# Nanobody mutations against sporulation protein YqfC

The site on sporulation protein YqfC from Halobacteroidaceae poses a problem of mixed chemistry. Its strands and adjoining loop place greasy isoleucine, leucine and tyrosine side chains among arginines and a glutamate. A binder has to bury nonpolar surface here without leaving charged or polar groups stranded from both water and a partner.

Target sequence: MSQDREFIEELKNKFAELFEMPKDTVLDAPRISMVGNMELTLENHRGIIEYTEDQVRIRINSGQVVISGAELIIADLTKQTVNIKGQIIDISFKF

Starting nanobody (VHH): QVQLVESGGGLVQAGGSLRLSCAASGFTVRNVAMYWYRQAPGKEREWVAAIEALSDNTEYADSVKGRFTISRDNAKNTVYLQMNSLKPEDTAVYYCYVNKNGEYWGQGTQVTVSA

Computed backbone of the complex, before any changes:
Amino acid sequence: MSQDREFIEELKNKFAELFEMPKDTVLDAPRISMVGNMELTLENHRGIIEYTEDQVRIRINSGQVVISGAELIIADLTKQTVNIKGQIIDISFKF
Amino acid sequence: QVQLVESGGGLVQAGGSLRLSCAASGFTVRNVAMYWYRQAPGKEREWVAAIEALSDNTEYADSVKGRFTISRDNAKNTVYLQMNSLKPEDTAVYYCYVNKNGEYWGQGTQVTVSA
Repeated sequence: MSQDREFIEELKNKFAELFEMPKDTVLDAPRISMVGNMELTLENHRGIIEYTEDQVRIRINSGQVVISGAELIIADLTKQTVNIKGQIIDISFKF
Repeated sequence: QVQLVESGGGLVQAGGSLRLSCAASGFTVRNVAMYWYRQAPGKEREWVAAIEALSDNTEYADSVKGRFTISRDNAKNTVYLQMNSLKPEDTAVYYCYVNKNGEYWGQGTQVTVSA
């Protein structure tokens, strides 16, 4: 969906309250873990939007995670988890 | 230069089937999420179906679920919308869409379903 503007505003309002959210709501949140700048795992994704060697865009329930770098590959992809390897330079969020 | 060209629309009787095609150029359809939208006369453009990058995971609007199928042929760099059990309410211009550093729309293909 390209309804990003309204979605982003809703997330800004809820971001300040994230630490007080119920435990089950937190369990649906995207979770990122990294090994240095060479490997990134994102749990609880909602699908891959775009994949190139320079950029991987991933849908999450709150918007998108944009991973930028060089020689990026998706090393593993399941319904809930994506594993990205390469030279990761930037991680940004589009709410 | 991203371009999307839809084809396959036409006139069909209720209960019939059509397959729409969206030929893409300037990018690889496997690597980006692709979408179908439609716009009926006098109505807002509405989302119909989506297919994820890299996988065959799909999503559908409730009004078409079970009747429409989005798919892609990576060798032809083309996305399809198979429309079965068509209803007069499906009459619309159908658009292919991608967001790849900006929004790109095809010119659309008319589907008309007669009672």

All structures and outcomes are computed from comparisons of predicted interfaces, and none is measured. Each step makes one binder mutation in the current lead, the best design so far. Residues are numbered sequentially along each chain, not by an antibody scheme.

## 1. D56S

With D56S, the predicted affinity for the target falls. The mutation replaces a carboxylate in CDR2 with a small, neutral hydroxyl. The model cannot place either the starting design or this variant reliably on the target, so no contact accounts for the drop. Asp56 stays.

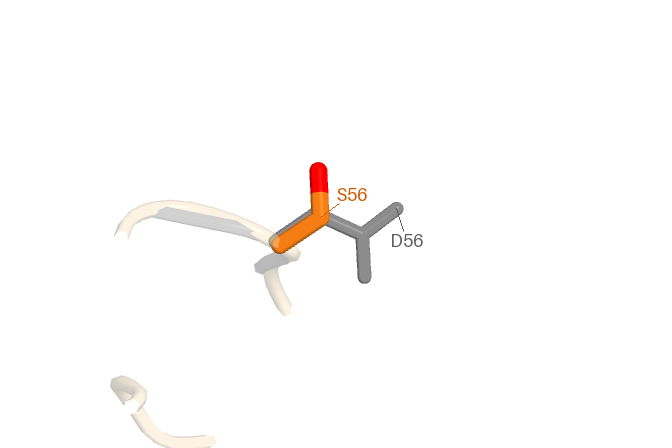
D56S with the old binder laid onto the new pose, the old side chain gray and the new one orange; target residues, blue in these close-ups, are too distant to appear. Only one of the repeated predictions is pictured each time, with dashes for its possible hydrogen bonds; the discussion ignores those that don't recur across predictions.

## 2. L54V

After L54V, modelled binding moves neither up nor down. Valine keeps this CDR2 position hydrophobic but is shorter and branches closer to the backbone. The pose remains uncertain, so the tie says little about which shape fits. The starting design is still the current lead.

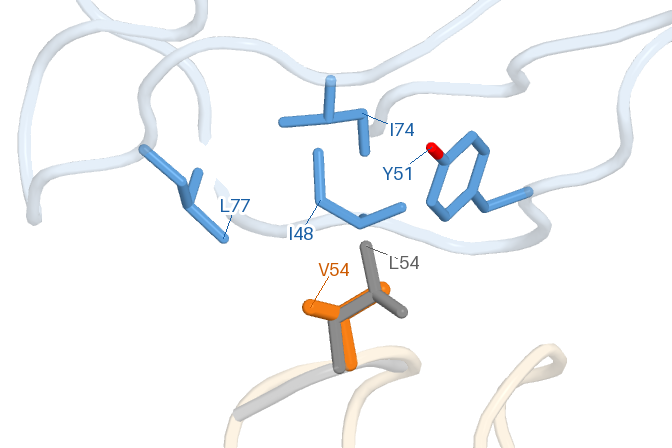
L54V near target residues Ile48, Tyr51, Ile74 and Leu77.

## 3. N31L

The affinity predicted for N31L roughly equals that of the current lead. A polar amide in CDR1 becomes a hydrocarbon of similar size. Neither version settles into a dependable binding mode, and Asn31 is retained.

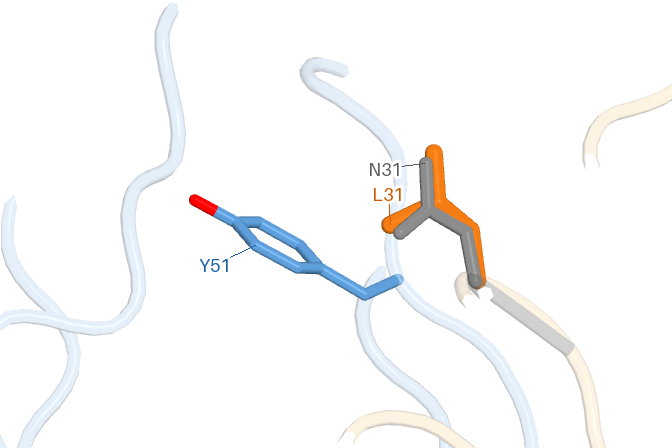
N31L near target Tyr51, with the old binder laid onto the new pose.

## 4. V32Y

In silico, V32Y looks like a large upgrade, and it becomes the current lead. A well-defined pose now emerges, in which the new CDR1 tyrosine lies against target Glu50 and hydrogen-bonds to it. Tyrosine can cover a glutamate's methylene groups with its ring while offering a hydroxyl to the carboxylate. Valine has neither the reach nor the donor, which may be why the larger residue anchors the complex.

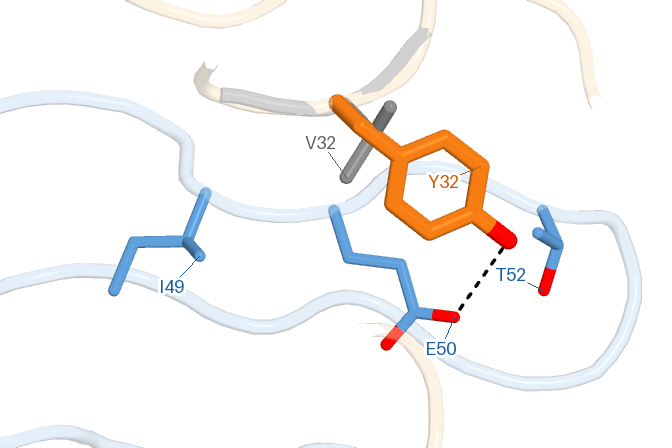
V32Y beside target Ile49, Glu50 and Thr52, with the old binder laid onto the new pose.

## 5. N31Y

In the modelled complex, the N31Y variant binds far less favorably than the current lead. Binder Asn31 forms a backbone-to-backbone hydrogen bond with target Tyr51, whereas the variant has no reliable pose. Tyrosine has the same backbone groups, so the side chain presumably matters indirectly, perhaps through the shape of CDR1. The mutation is dropped.

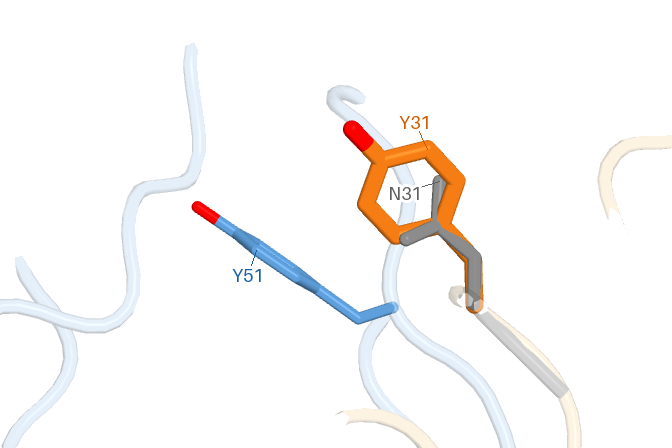
N31Y near target Tyr51, with the variant laid onto the earlier design's pose.

## 6. N31L

On the lead that carries Tyr32, N31L counts as a heavy loss for predicted binding. The defined pose disappears, and with it the backbone bond to target Tyr51. Leucine is much smaller than tyrosine, so bulk alone is an unlikely explanation for both results; asparagine's polarity or conformational preferences may be needed. The same mutation was neutral in step 3, probably because there was no settled interface to disrupt. Asn31 stays.

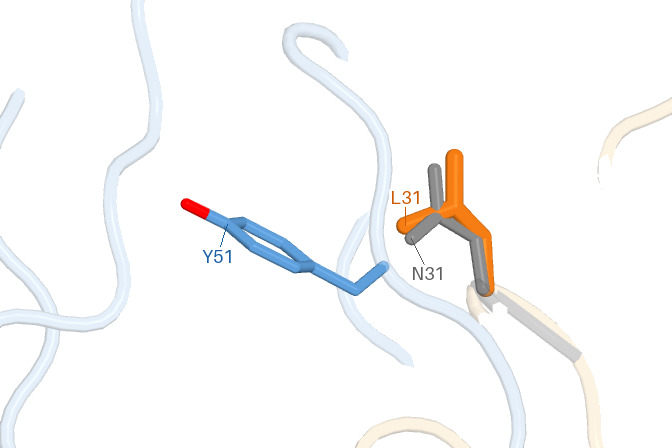
N31L beside target Tyr51, with the variant laid onto the earlier design's pose.

## 7. A53G

With A53G, computed affinity falls sharply. Ala53 in CDR2 hydrogen-bonds to target Ile48 backbone to backbone and rests against Ile48 and Ile49. The glycine variant cannot be placed with confidence. Removing the methyl group plausibly costs nonpolar contact and loosens a backbone that has to hold its shape. The lead is unchanged.

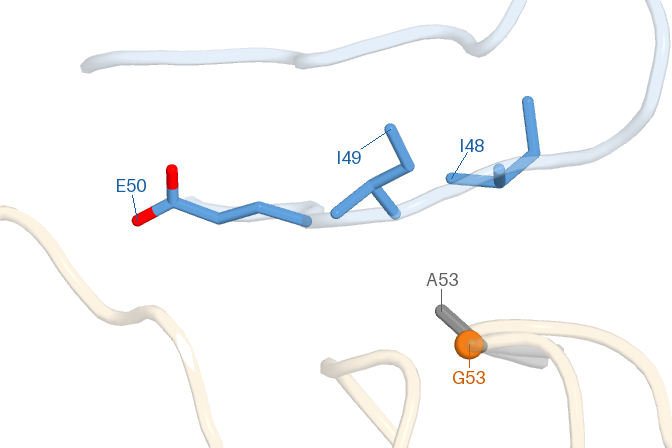
A53G near target Ile48, Ile49 and Glu50, with the variant laid onto the earlier design's pose.

## 8. A53Y

After A53Y, modelled binding also moves steeply downward. The model again finds no dependable pose to replace the one in which alanine meets target Ile48 and Ile49. Where two backbones approach this closely, an aromatic ring probably has no room. Together with the glycine result, this suggests a space suited to a methyl group, and Ala53 is kept.

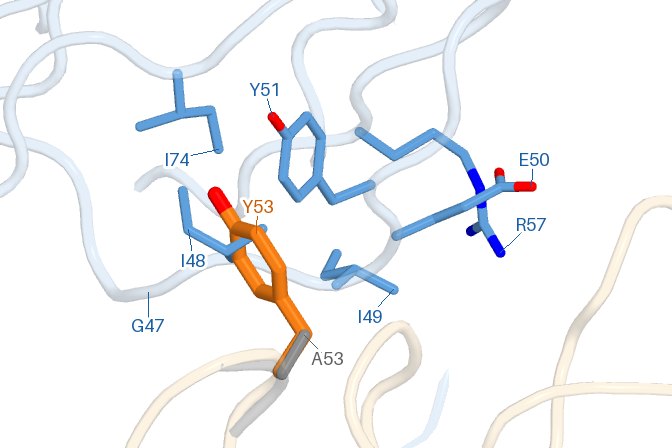
A53Y among target residues including Ile48, Ile49, Tyr51 and Ile74, with the variant laid onto the earlier design's pose.

## 9. N101V

The affinity predicted for N101V trails that of the current lead. Asn101 in CDR3 only grazes target Gln55, while valine makes no consistent contact and the pose shifts. So faint a contact hardly explains the decline, although a polar residue may better suit what looks like an interface edge. Asn101 remains.

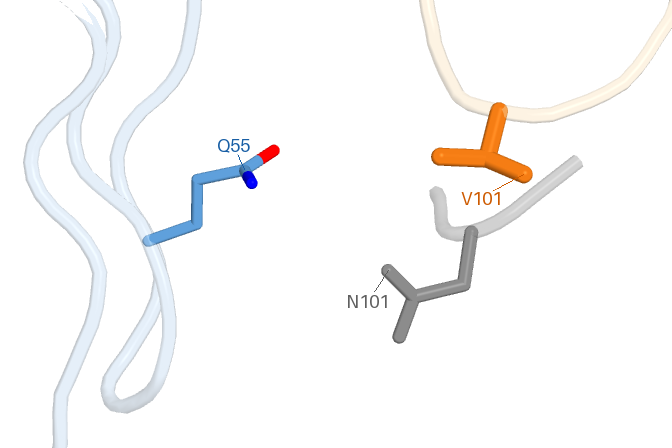
N101V near target Gln55.

## 10. L54Y

In silico, L54Y looks like a downgrade. Binder Leu54 sits against a hydrophobic patch made of target Ile48, Tyr51 and Leu77. Tyrosine keeps the last two but trades Ile48 for Ile74, and the binder shifts so that its Ala53 also touches target Glu50. The longer, stiffer side chain may fit only by displacing the binder from a better position. Leucine is retained.

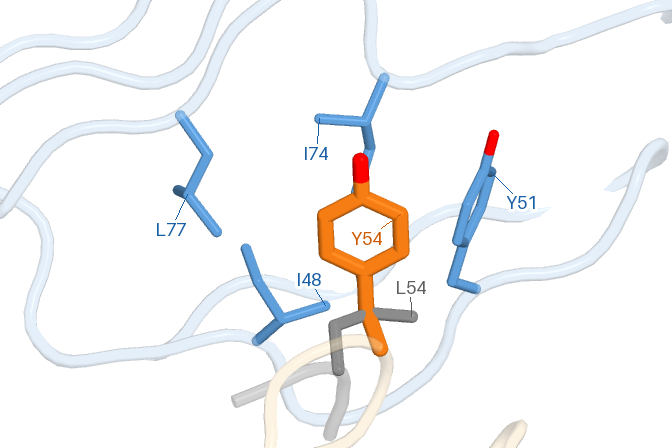
L54Y against target Ile48, Tyr51, Ile74 and Leu77.

## 11. E52Y

In the modelled complex, the E52Y variant binds far more favorably and takes over as the current lead. Glu52 in CDR2 packs only against target Gly47, whereas tyrosine spreads across Arg46, Gly47, Ile48 and Arg59. A flat ring is well suited to lying over a glycine and against arginine side chains, and the broader contact probably drives the gain.

The pose also adjusts. Binder Glu59 switches its salt bridge from target Arg59 to Arg46, and binder Ala53 stops packing against target Ile49, so the benefit may not be purely local.

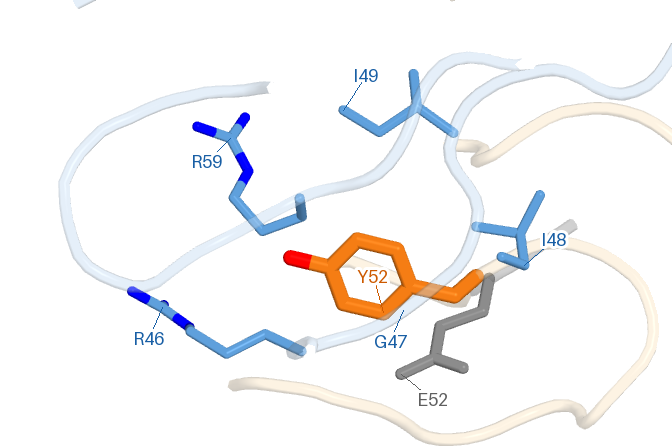
E52Y beside target Arg46, Gly47, Ile48, Ile49 and Arg59.

## 12. Y32K

Y32K counts as a loss for predicted binding. Lysine still lies against target Glu50 and replaces tyrosine's hydrogen bond with a salt bridge. Binder Asn57 picks up contacts with target Arg46, Gly47 and the Lys79 backbone, but the backbone of binder Asn99 loses its hydrogen bond to target Arg57. Charge pairing apparently does not make up for the rigid ring, and Tyr32 stays.

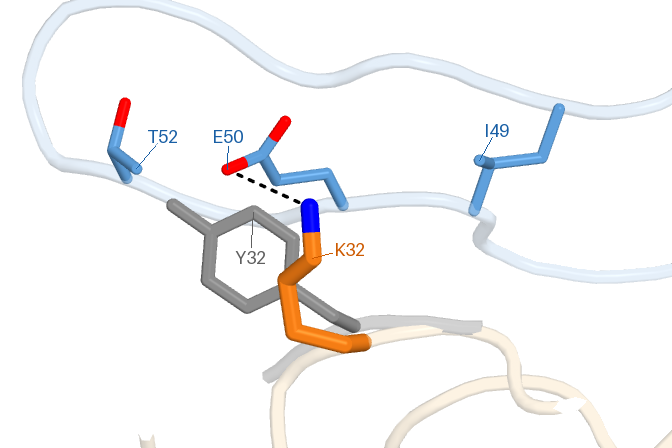
Y32K beside target Ile49, Glu50 and Thr52.

## 13. Y52D

With Y52D, predicted affinity drops a long way. Aspartate forms a salt bridge with target Arg59 and still touches Gly47, but gives up the ring's packing against Arg46, Ile48 and Arg59. The pose shifts: binder Ala53 and Leu54 regain target Ile49 and Ile48, respectively, while binder Glu59 loses its bridge to target Arg46. Both acidic residues tried here fare much worse than tyrosine, suggesting that coverage matters more than charge. Tyr52 is kept.

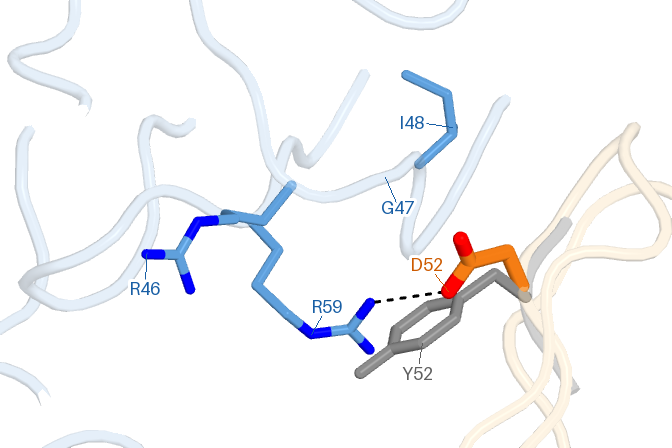
Y52D near target Arg46, Gly47, Ile48 and Arg59, with the old binder laid onto the new pose.

## 14. N57Q

After N57Q, modelled binding holds about level. Asparagine and the longer glutamine both hydrogen-bond from this CDR2 position to the backbone of target Arg46, so the amide seems to work at either length. Binder Tyr52 gains a hydrogen bond to target Arg59 without a clear net benefit. The lead keeps Asn57.

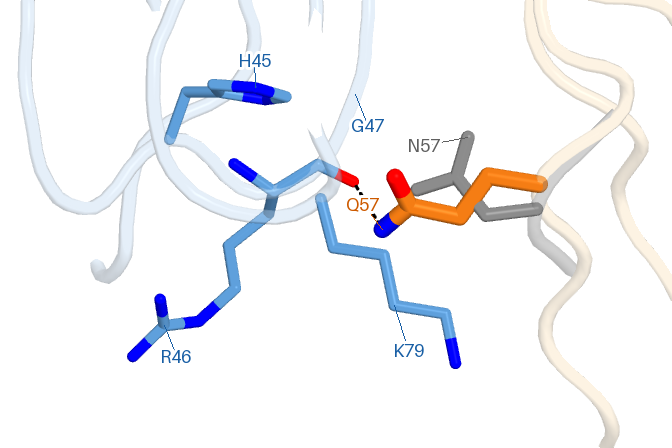
N57Q near target His45, Arg46, Gly47 and Lys79.

## 15. A33N

The affinity computed for A33N falls far short of the current lead's. Ala33 in CDR1 packs against target Ile49 and shares a backbone-to-backbone hydrogen bond with it. With asparagine, the pose becomes uncertain. A larger, polar group probably crowds the isoleucine and keeps the two backbones apart. Alanine stays.

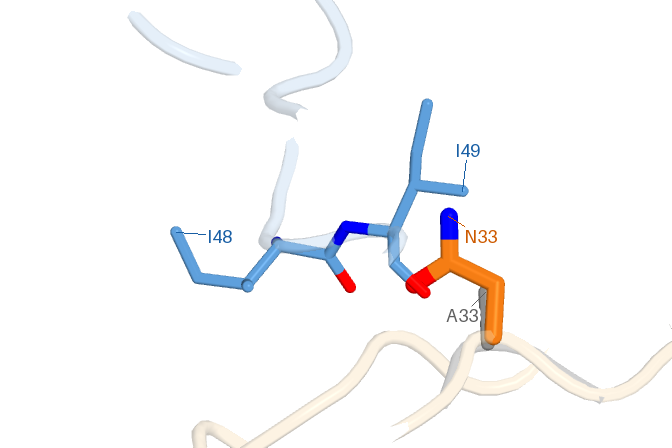
A33N near target Ile48 and Ile49, with the variant laid onto the earlier design's pose.

## 16. N99E

In silico, N99E looks like an upgrade, and it becomes the current lead. This CDR3 position already hydrogen-bonds through its backbone to target Arg57. Glutamate keeps that bond and adds a salt bridge to the same arginine. The charge pair likely helps because it supplements an existing interaction, whereas those in steps 12 and 13 came at the expense of an aromatic ring.

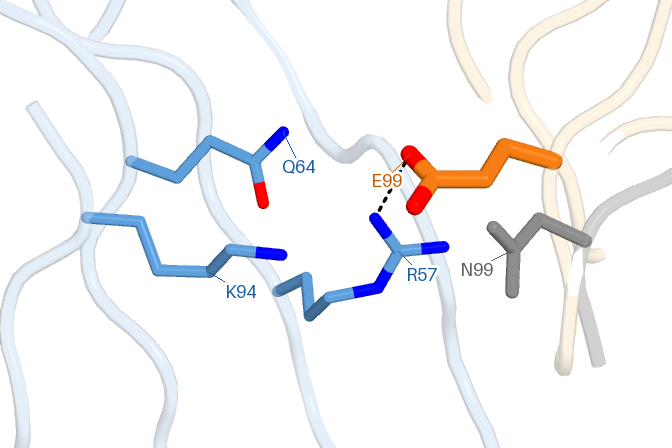
N99E near target Arg57, Gln64 and Lys94.

## 17. Y32R

In the modelled complex, the Y32R variant binds far less favorably than the current lead. Like lysine, arginine packs against target Glu50 and forms a salt bridge in place of tyrosine's hydrogen bond. Binder Tyr52 gains target Ile49, and binder Asn57 gains target Gly47 and the Lys79 backbone, but binder Glu99 loses its backbone bond to target Arg57.

Both basic residues cost that CDR3 bond, which suggests that tyrosine helps seat the binder as a whole. The mutation is not kept.

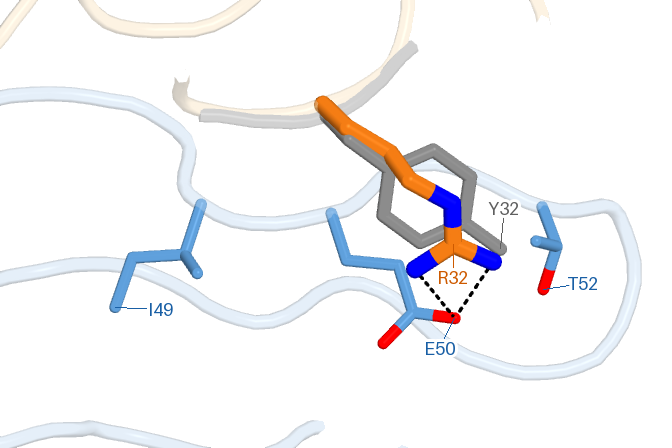
Y32R beside target Ile49, Glu50 and Thr52.

## 18. N57T

N57T counts as neutral for predicted binding. In this lead, binder Asn57 only brushes target Arg46 and Gly47. Threonine brushes Arg46 alone, and the pose shifts. As with glutamine, the tie suggests a peripheral position that accepts several neutral polar side chains. The lead is unchanged.

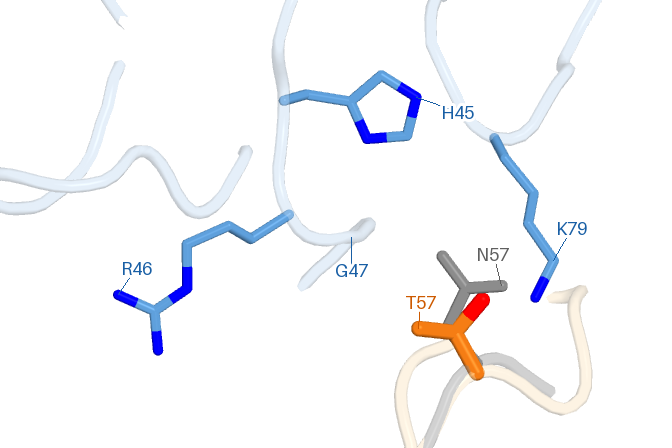
N57T near target His45, Arg46, Gly47 and Lys79.

## What the target wants from a binder

The best design overall comes from step 16 and carries V32Y, E52Y and N99E. It has a confidently modelled interface and is predicted to bind far better than the starting nanobody.

Final sequence: QVQLVESGGGLVQAGGSLRLSCAASGFTVRNYAMYWYRQAPGKEREWVAAIYALSDNTEYADSVKGRFTISRDNAKNTVYLQMNSLKPEDTAVYYCYVEKNGEYWGQGTQVTVSA

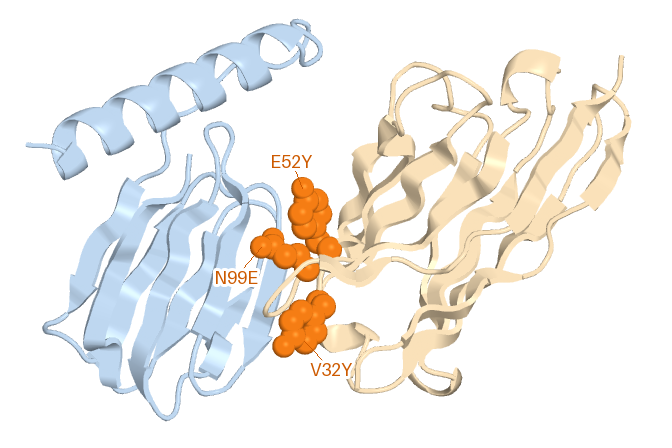
The whole final complex, with the target pale blue, the binder pale orange and the side chains that differ from the start shown as orange spheres.

The predictions favor a binder that meets the target backbone to backbone. Binder Asn31, Ala33 and Ala53 hydrogen-bond in this way to target Tyr51, Ile49 and Ile48, respectively. Among the residues tried, position 31 does best with asparagine once the pose is established, and positions 33 and 53 with the compact methyl group of alanine.

Around those bonds, the predictions favor two tyrosines, which bring the largest gains. Binder Tyr32 packs against and hydrogen-bonds to target Glu50, while binder Tyr52 covers target Arg46, Gly47, Ile48 and Arg59. Binder Leu54 supplies aliphatic contact with target Tyr51 and Leu77. Two acidic side chains complete the interface, with binder Glu99 pairing with target Arg57 and binder Glu59, which was never varied, with target Arg46. Binder position 57 tolerates asparagine, glutamine or threonine.

The predictions argue against trading either tyrosine for a charged residue, even when a salt bridge forms. They also disfavor leucine or tyrosine at binder position 31, larger side chains in place of either alanine, glycine at 53, tyrosine at 54 and valine at 101. On this site, an added charge pair is favored where it leaves the existing packing and backbone bonds intact.